The target is the ribosomal processing cysteine protease Prp from Lachnobacterium bovis, or possibly one domain of it.

Target sequence: MITTKFYKDKKSRLVGFTFDGHAEFADPGEDVVCAAVSTVVYATENAIDKLTKVRYSCGFKDGYVDLRVDTKCLRGRHDVQLLLRMLELSIIDIKNKYGEDYITISYEEV

Starting nanobody, numbered sequentially along the chain, as is the target: QVQLVESGGGLVQAGGSLRLSCAASGYTDDDLLMGWYRQAPGKERELVAGISASGGSTYYADSVKGRFTISRDNAKNTVYLQMNSLKPEDTAVYYCAALSFGEGFRLYWGQGTQVTVSS

In silico complex, binder last:
Amino acid sequence: MITTKFYKDKKSRLVGFTFDGHAEFADPGEDVVCAAVSTVVYATENAIDKLTKVRYSCGFKDGYVDLRVDTKCLRGRHDVQLLLRMLELSIIDIKNKYGEDYITISYEEV
Amino acid sequence: QVQLVESGGGLVQAGGSLRLSCAASGYTDDDLLMGWYRQAPGKERELVAGISASGGSTYYADSVKGRFTISRDNAKNTVYLQMNSLKPEDTAVYYCAALSFGEGFRLYWGQGTQVTVSS
């Protein structure tokens, strides 16, 4: 089971996410889904880092990523929203393709 | 395969400083999220500091904020951890780690370098 969670602020802007894809006994379908999800998550982090000036923090360990965007910076706010929405759409598409047995999506206001 | 080589560990008195280095090789992509972990005897390995591929974003554990600084020199594929105001509780094996693109969220680990802070 791969667990994804998106964080929203009080204005419903995306401000972060967590990915937890650690499975002690992954079947072949989970390996494919984990690879797909980790690729889009990494591409999103890389794009925020190299294509925007927005500050963020990224904690990580085996099978786990926690990324939070600094919402105090007005510059780049639109670009980061586009990137985070692209990630959200990609995760939804992966879930629709492989089903809820492999990936879940949840949301939390912070 | 990503290969990580740490250096700069040693014995230092409390209040002193050390600078750890981690040279990365064997990777054809510059997109490495990197960090430093530490493991004290009898404790779990913990993330101490992290740095984005560009060096523009950093992370620090609360226990080291204001004392440790992570940086990188991408021309040398090297990440540094400057450790100031060292305390005996900073004594641990320090590991360099990298998150490899295209292999899921798998971490590559260095061999570790011992840091010992005496009172």

All structures and binding outcomes here are computed predictions, not measurements.

## Trial 1: positions 35 and 105

Glycine 35 to serine with phenylalanine 105 to aspartate scores far below the starting design. Gly35 in CDR1 only grazes the target's Phe60, but Phe105 in CDR3 nestles among the target's Phe19, Ser38, Val41, Gly63 and Val65. The variant cannot be placed reliably. A charge in that largely nonpolar pocket is a likely cost, though Ser35 may contribute.

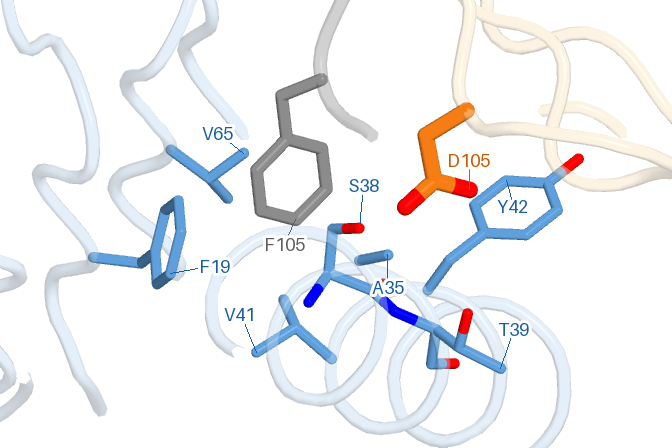
Phenylalanine 105 to aspartate, with the variant laid onto the earlier pose near the target's Phe19, Val41 and Val65 (old side chain gray, new orange, target blue). These views use one predicted model apiece and draw its polar contacts as dashes; the discussion ignores those that don't recur across predictions.

## Trial 2: positions 30 and 59

Aspartate 30 to tyrosine with tyrosine 59 to arginine is expected to hurt greatly. Asp30 in CDR1 has no stable partner, and Tyr59 in CDR2 just brushes the target's Cys58. These sparse contacts do not explain why the variant has no dependable pose.

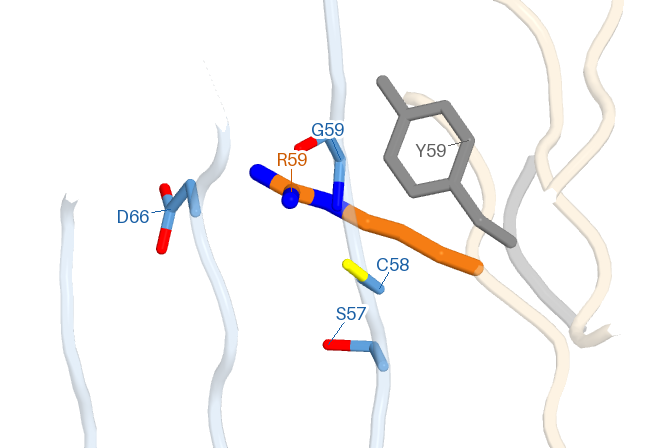
Tyrosine 59 to arginine, with the target's Ser57, Cys58 and Gly59.

## Trial 3: positions 56 and 101

With glycine 56 to arginine and phenylalanine 101 to tryptophan, predicted affinity increases. Gly56 in CDR2 hardly reaches the target, whereas arginine forms a salt bridge with its Asp49 and hydrogen bonds to the backbone of Asp49, Thr52 and Lys53. Trp101 in CDR3 covers the target's Thr39 and Tyr42 as phenylalanine does, with a larger ring system. Either edit could account for the gain, and both carry forward.

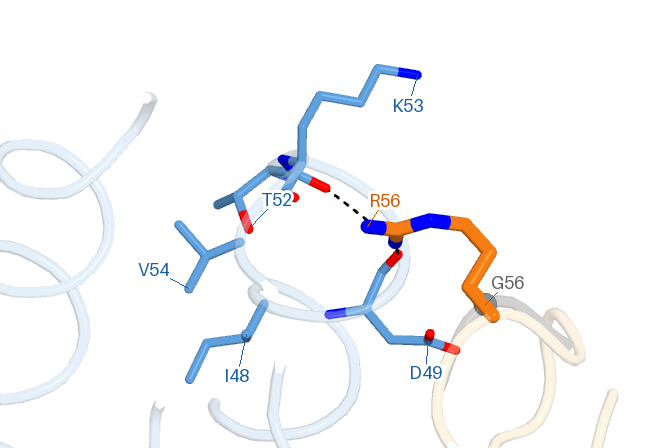
Glycine 56 to arginine, with the target's Asp49, Thr52 and Lys53.

## Trial 4: positions 52 and 53

Serine 52 to tyrosine with alanine 53 to tyrosine scores about level with the best design so far. Tyr52 trades a hydrogen bond to the target's Asp49 for contact with its Tyr56, Cys58 and Phe60. Tyr53 lies along the target's helix from Tyr42 to Asp49 and hydrogen bonds to Glu45. The added CDR2 surface may merely offset what is lost, and neither edit is kept.

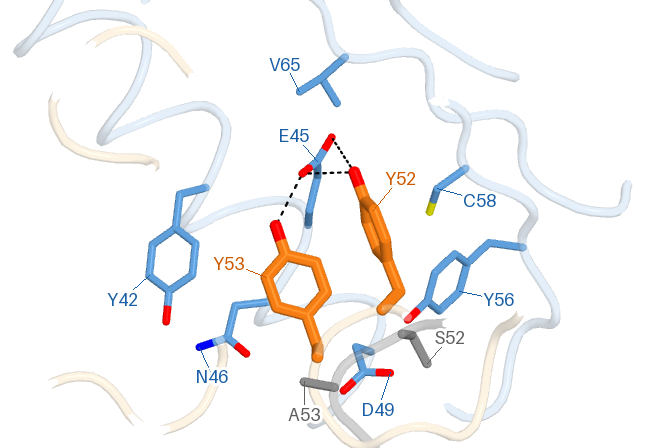
Serine 52 to tyrosine and alanine 53 to tyrosine, with the target's Glu45, Asp49 and Tyr56.

## Trial 5: position 57

Serine 57 to asparagine outperforms the best design so far in silico by a wide margin. Like serine, Asn57 in CDR2 rests against the target's Tyr56 and hydrogen bonds to its backbone, but it also bonds to the target's Asp49. The amide seems just long enough to bridge the two. The binder's Tyr59 also settles onto the target's Cys58 and Gly59. The edit carries forward, although Arg56 now sits near the target's similarly charged Arg55.

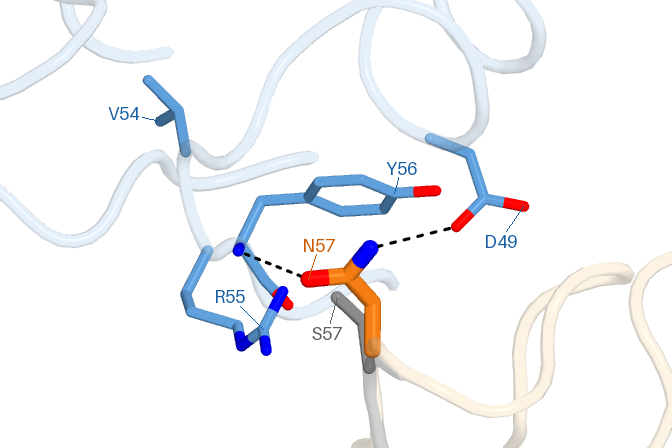
Serine 57 to asparagine, with the target's Asp49, Arg55 and Tyr56.

## Trial 6: positions 99 and 103

Leucine 99 to proline with glutamate 103 to arginine is computed to be unfavorable. In CDR3, Pro99 touches the target's Tyr42 in place of Phe60. Arg103 removes a like-charge pairing with the target's Asp31, but gives up glutamate's hydrogen bonds to the backbone of Gly29 and Asp31. The binder's Leu47 also leaves Phe60, so the lost contacts probably outweigh any electrostatic relief.

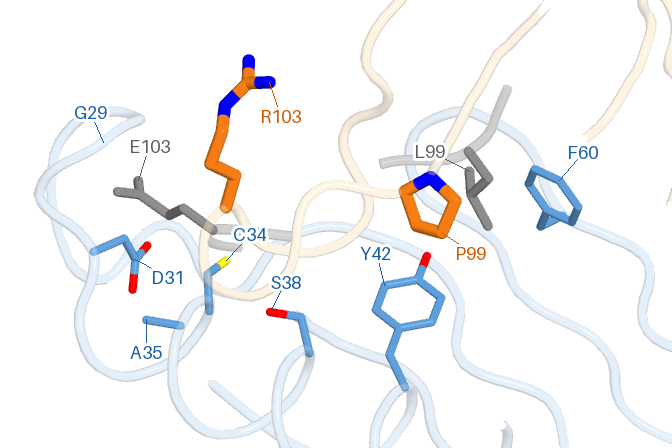
Leucine 99 to proline and glutamate 103 to arginine, with the target's Gly29, Asp31, Tyr42 and Phe60.

## Trial 7: positions 31 and 53

Aspartate 31 to serine with alanine 53 to threonine scores above the best design so far. CDR1 loses the salt bridge from Asp31 to the target's Lys50, while Thr53 in CDR2 now leans on that lysine. The binder's Leu32 gains contact with the target's Tyr42, and Trp101 with its Ser38. Closer packing may be worth more than the ion pair, though the edits cannot be separated. Both carry forward.

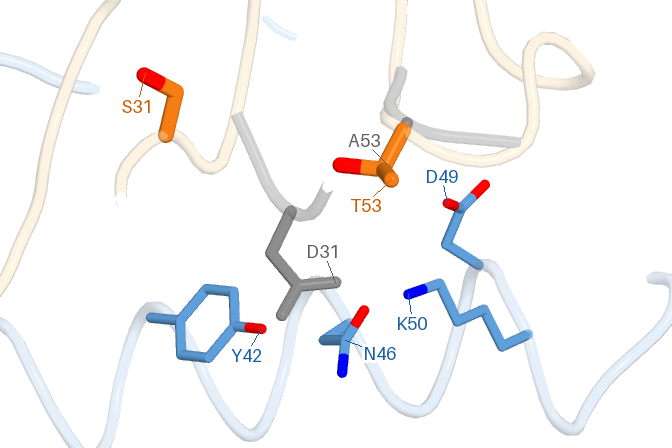
Aspartate 31 to serine and alanine 53 to threonine, with the target's Tyr42, Asp49 and Lys50.

## Trial 8: positions 32 and 101

Leucine 32 to tyrosine with tryptophan 101 to phenylalanine underperforms in silico. Leu32 in CDR1 lies against the target's Tyr42, but tyrosine finds no lasting contact. Phe101 keeps Tyr42 and makes a backbone hydrogen bond to the target's Ser38, yet loses Thr39. Thinner coverage of this helix is a plausible cause.

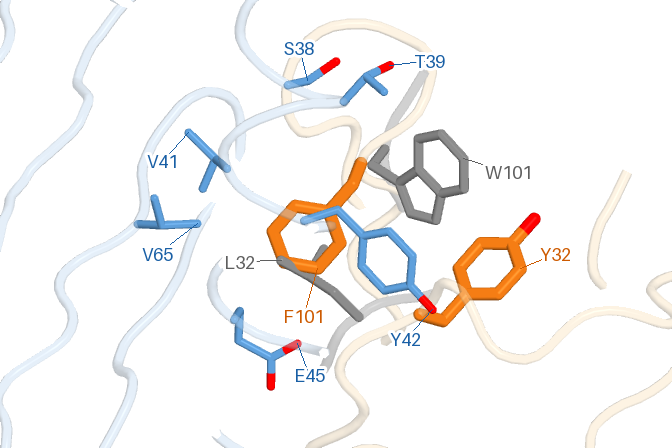
Leucine 32 to tyrosine and tryptophan 101 to phenylalanine, with the target's Ser38, Thr39 and Tyr42.

## Trial 9: positions 32 and 102

Leucine 32 to tyrosine, this time with glycine 102 to serine, is expected to hurt. Tyr32 again disengages. The backbone hydrogen bonds from the binder's Gly102 and Gly104 to the target's Ser38 disappear, and Trp101 shifts toward the target's Val41 and Glu45. The CDR3 turn may need glycine's flexibility, although Tyr32, common to this trial and the previous one, is also suspect.

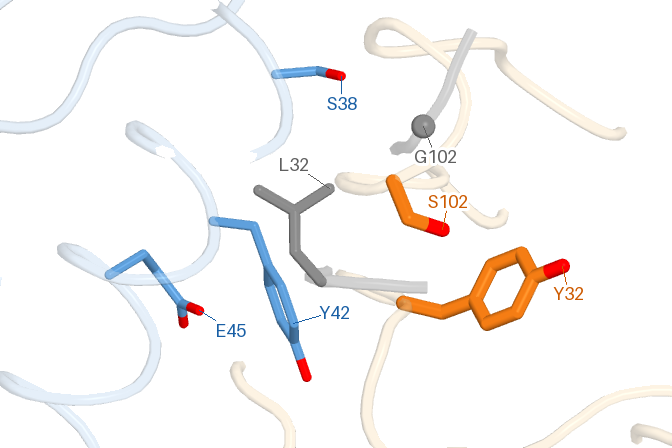
Glycine 102 to serine and leucine 32 to tyrosine, with the target's Ser38, Tyr42 and Glu45.

## Trial 10: positions 56 and 102

For arginine 56 to glycine with glycine 102 to phenylalanine, predicted affinity decreases sharply. Removing Arg56 ends the repulsion from the target's Arg55, but also a hydrogen bond to its Asp49 backbone. Phe102 loses the bond to the target's Ser38 and occupies Thr39 and Tyr42, apparently pushing Trp101 aside. Either change could be responsible.

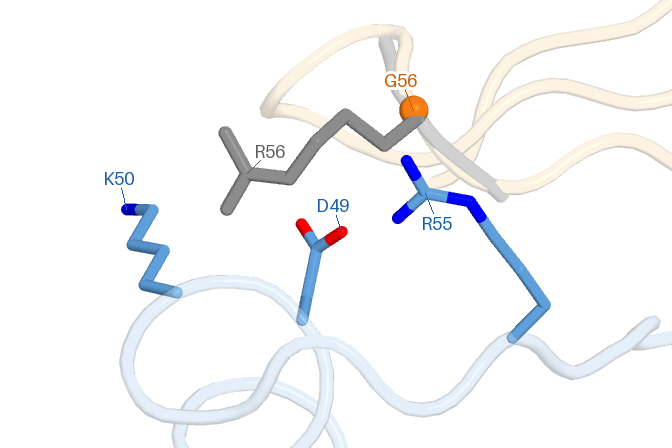
Arginine 56 to glycine, with the target's Asp49, Lys50 and Arg55.

## Trial 11: position 59

Tyrosine 59 to lysine scores far below the best design so far. Both side chains lie along the target's Ser57, Cys58 and Gly59, so the contacts alone give no explanation. A flat, neutral ring may suit this strand better than a flexible cation, which would also fit the arginine in trial 2.

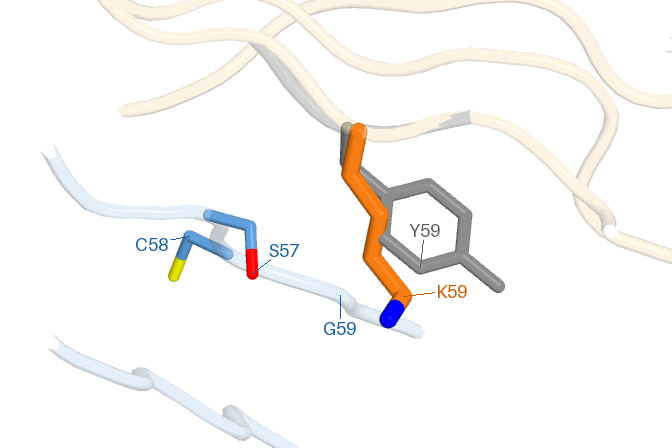
Tyrosine 59 to lysine, with the target's Ser57, Cys58 and Gly59.

## Trial 12: position 35

Glycine 35 to asparagine is computed to be strongly unfavorable. Where glycine scarcely meets the target, Asn35 hydrogen bonds to its Cys58 backbone and presses on Phe60. However, the binder's Leu47 loses the target's Gly59 and Phe60, and Leu32 loses Tyr42. Glycine probably leaves room that Phe60 needs, so the serine in trial 1 may have mattered too.

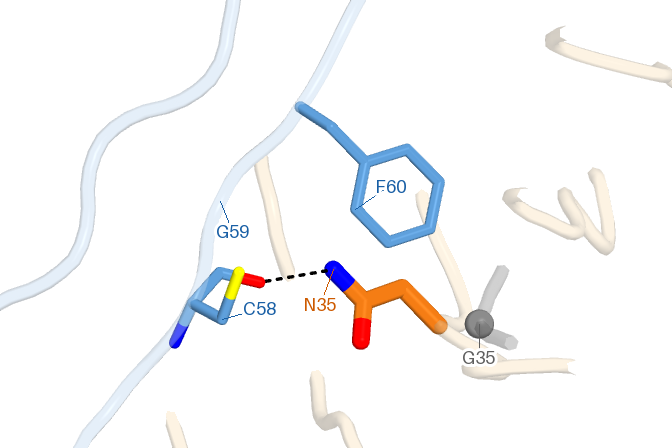
Glycine 35 to asparagine, with the target's Cys58, Gly59 and Phe60.

## Trial 13: positions 57 and 101

Asparagine 57 to glutamine with tryptophan 101 to phenylalanine underperforms badly in silico. The longer Gln57 bonds to the backbone of the target's Val54, abandoning the bridge between Asp49 and Tyr56. Phe101 retains only the target's Tyr42. Since Phe101 accompanies a smaller drop in trial 8, the extra methylene at 57 is a likely contributor.

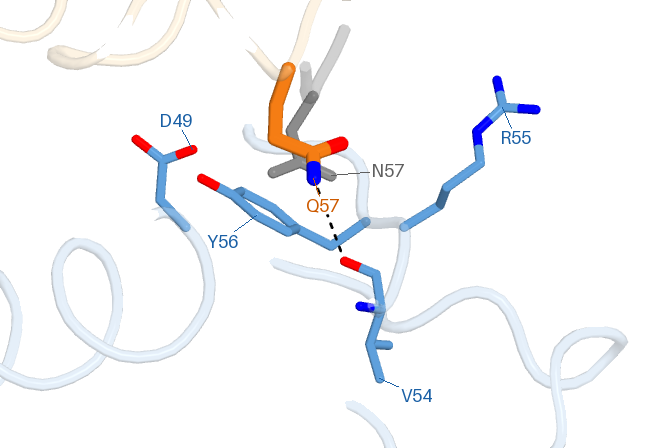
Asparagine 57 to glutamine, with the target's Asp49, Val54 and Tyr56.

## Trial 14: positions 57 and 107

Asparagine 57 to arginine with leucine 107 to asparagine is expected to hurt severely. The model cannot settle on a complex. Arginine is probably too long for the Asn57 bridge and adds positive charge near the target's Arg55. In CDR3, a polar amide replaces the leucine that covers the target's Phe60, Lys61 and Asp62. Either could be costly.

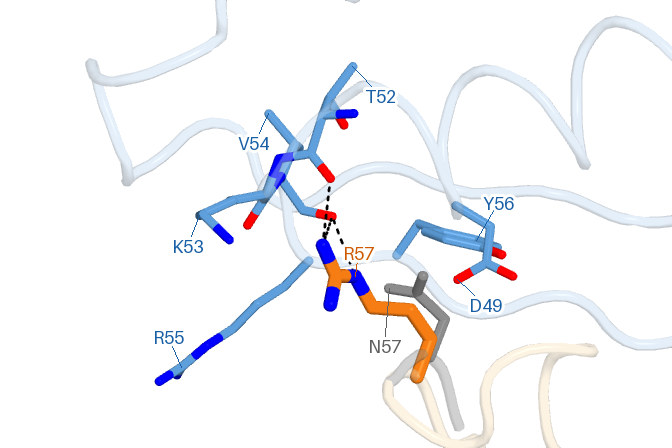
Asparagine 57 to arginine, with the target's Asp49, Arg55 and Tyr56.

## Trial 15: positions 52 and 107

With serine 52 to arginine and leucine 107 to glycine, predicted affinity decreases steeply. No trustworthy pose emerges. The edits remove the hydroxyl that bonds to the target's Asp49 and the side chain that covers its Phe60. Because position 52 accepts tyrosine in trial 4, bulk alone is an unlikely cause, leaving the new charge or the missing leucine as candidates.

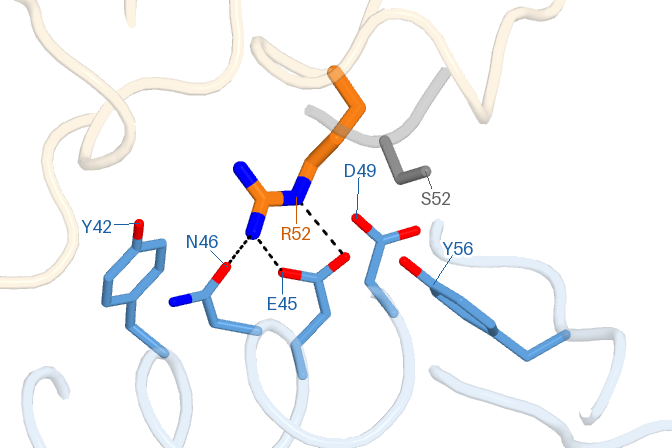
Serine 52 to arginine, with the target's Glu45, Asp49 and Tyr56.

## Trial 16: positions 54 and 99

Serine 54 to lysine with leucine 99 to lysine scores far below the best design so far. Lys54 in CDR2 keeps its backbone hydrogen bond to the target's Asp49, but loses the side-chain bond and lies against the target's positive Lys50. Lys99 still touches the target's Phe60 and gains a salt bridge with Glu45. That gain may not repay the lost hydroxyl or the burial of a charge.

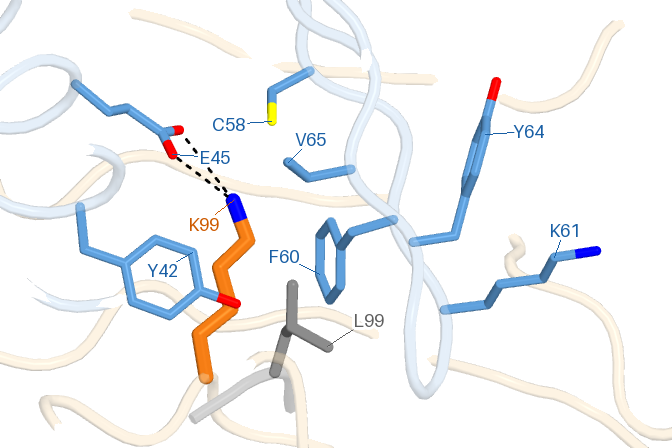
Leucine 99 to lysine, with the target's Tyr42, Glu45 and Phe60.

## Trial 17: position 34

Methionine 34 to isoleucine leaves predicted affinity essentially unchanged. Both CDR1 residues only skim the target's Phe60, as expected at a position that usually faces the nanobody's core. Methionine stays.

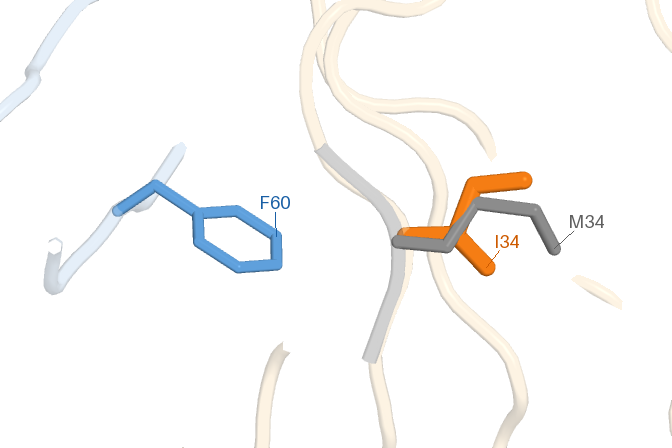
Methionine 34 to isoleucine, with the target's Phe60.

## Trial 18: position 54

Serine 54 to asparagine is computed to be highly unfavorable. The binder's backbone still bonds to the target's Asp49, but the amide reaches that residue's backbone instead of its carboxylate. The binder's Leu47 and Tyr59 also lose contacts along the target's Cys58 to Phe60. This single edit suggests that the site needs serine's short reach, and that polarity is not enough.

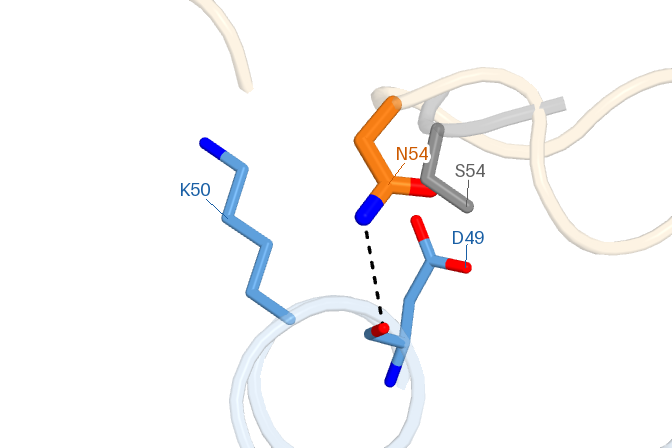
Serine 54 to asparagine, with the target's Asp49 and Lys50.

## Trial 19: positions 54 and 106

Serine 54 to histidine with arginine 106 to glutamine underperforms in silico by a large margin. His54 hydrogen bonds to the target's Asn46 and rests on Asp49 and Lys50, but it too lacks serine's bond to the carboxylate. Position 106 in CDR3 is peripheral before and after, making histidine the likelier cause.

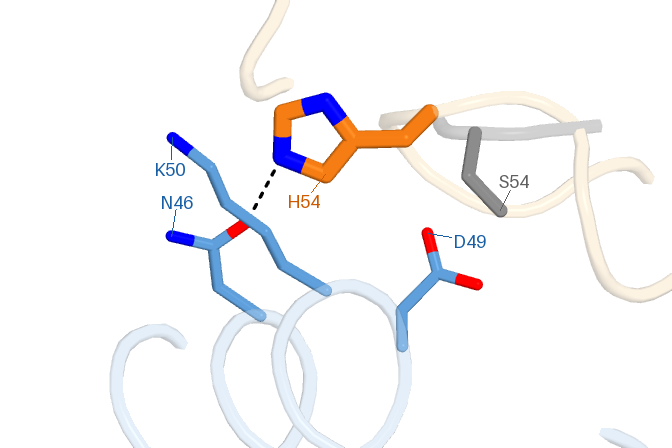
Serine 54 to histidine, with the target's Asn46, Asp49 and Lys50.

## The final design and what the predictions favor

The best design overall comes from trial 7. It carries Ser31, Thr53, Arg56, Asn57 and Trp101, scores far above the start, and has a confidently predicted interface.

Final sequence: QVQLVESGGGLVQAGGSLRLSCAASGYTDDSLLMGWYRQAPGKERELVAGISTSGRNTYYADSVKGRFTISRDNAKNTVYLQMNSLKPEDTAVYYCAALSWGEGFRLYWGQGTQVTVSS

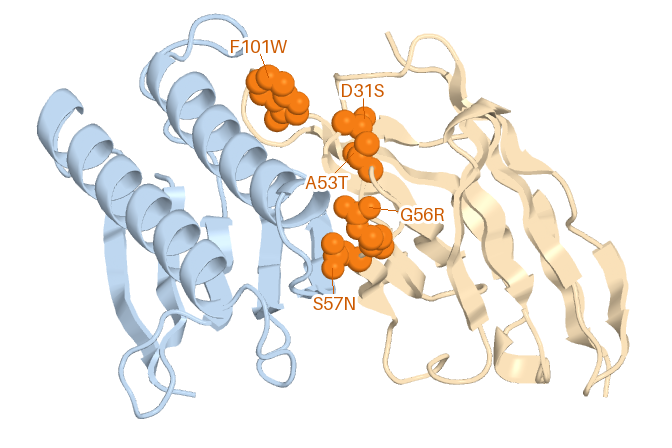
The final complex, with the target pale blue, the binder pale orange and side chains that differ from the start as orange spheres.

The predictions favor short polar CDR2 side chains around the target's Asp49. The binder's Ser54 and Asn57 have the clearest support, each from a single edit, with Asn57 also reaching the target's Tyr56 backbone. Ser52 joins this network but seems more tolerant. Thr53 and Arg56 line its edge, though each is supported only as part of a pair.

Around the target's Phe60, the predictions favor nonpolar cover from the binder's Leu33, Leu47, Leu99 and Leu107, with Gly35 leaving space. The binder's Tyr37 bonds to that strand's backbone, and Tyr59 supplies a neutral ring along it.

On the target's helix from Ser38 to Tyr42, the favored arrangement is the binder's Leu32 and Trp101 against the surface, Gly102 and Gly104 bonding to Ser38, and Phe105 in the pocket by Val41 and Val65.

The changes to avoid are larger residues at binder positions 35 and 54 and lysine at 59. On the weaker evidence of paired edits, the same goes for tyrosine at 32, anything longer than asparagine at 57, a side chain at 102, and replacing Leu99, Phe105 or Leu107. New salt bridges and hydrogen bonds often fail to raise predicted affinity here when existing contacts are lost along with them.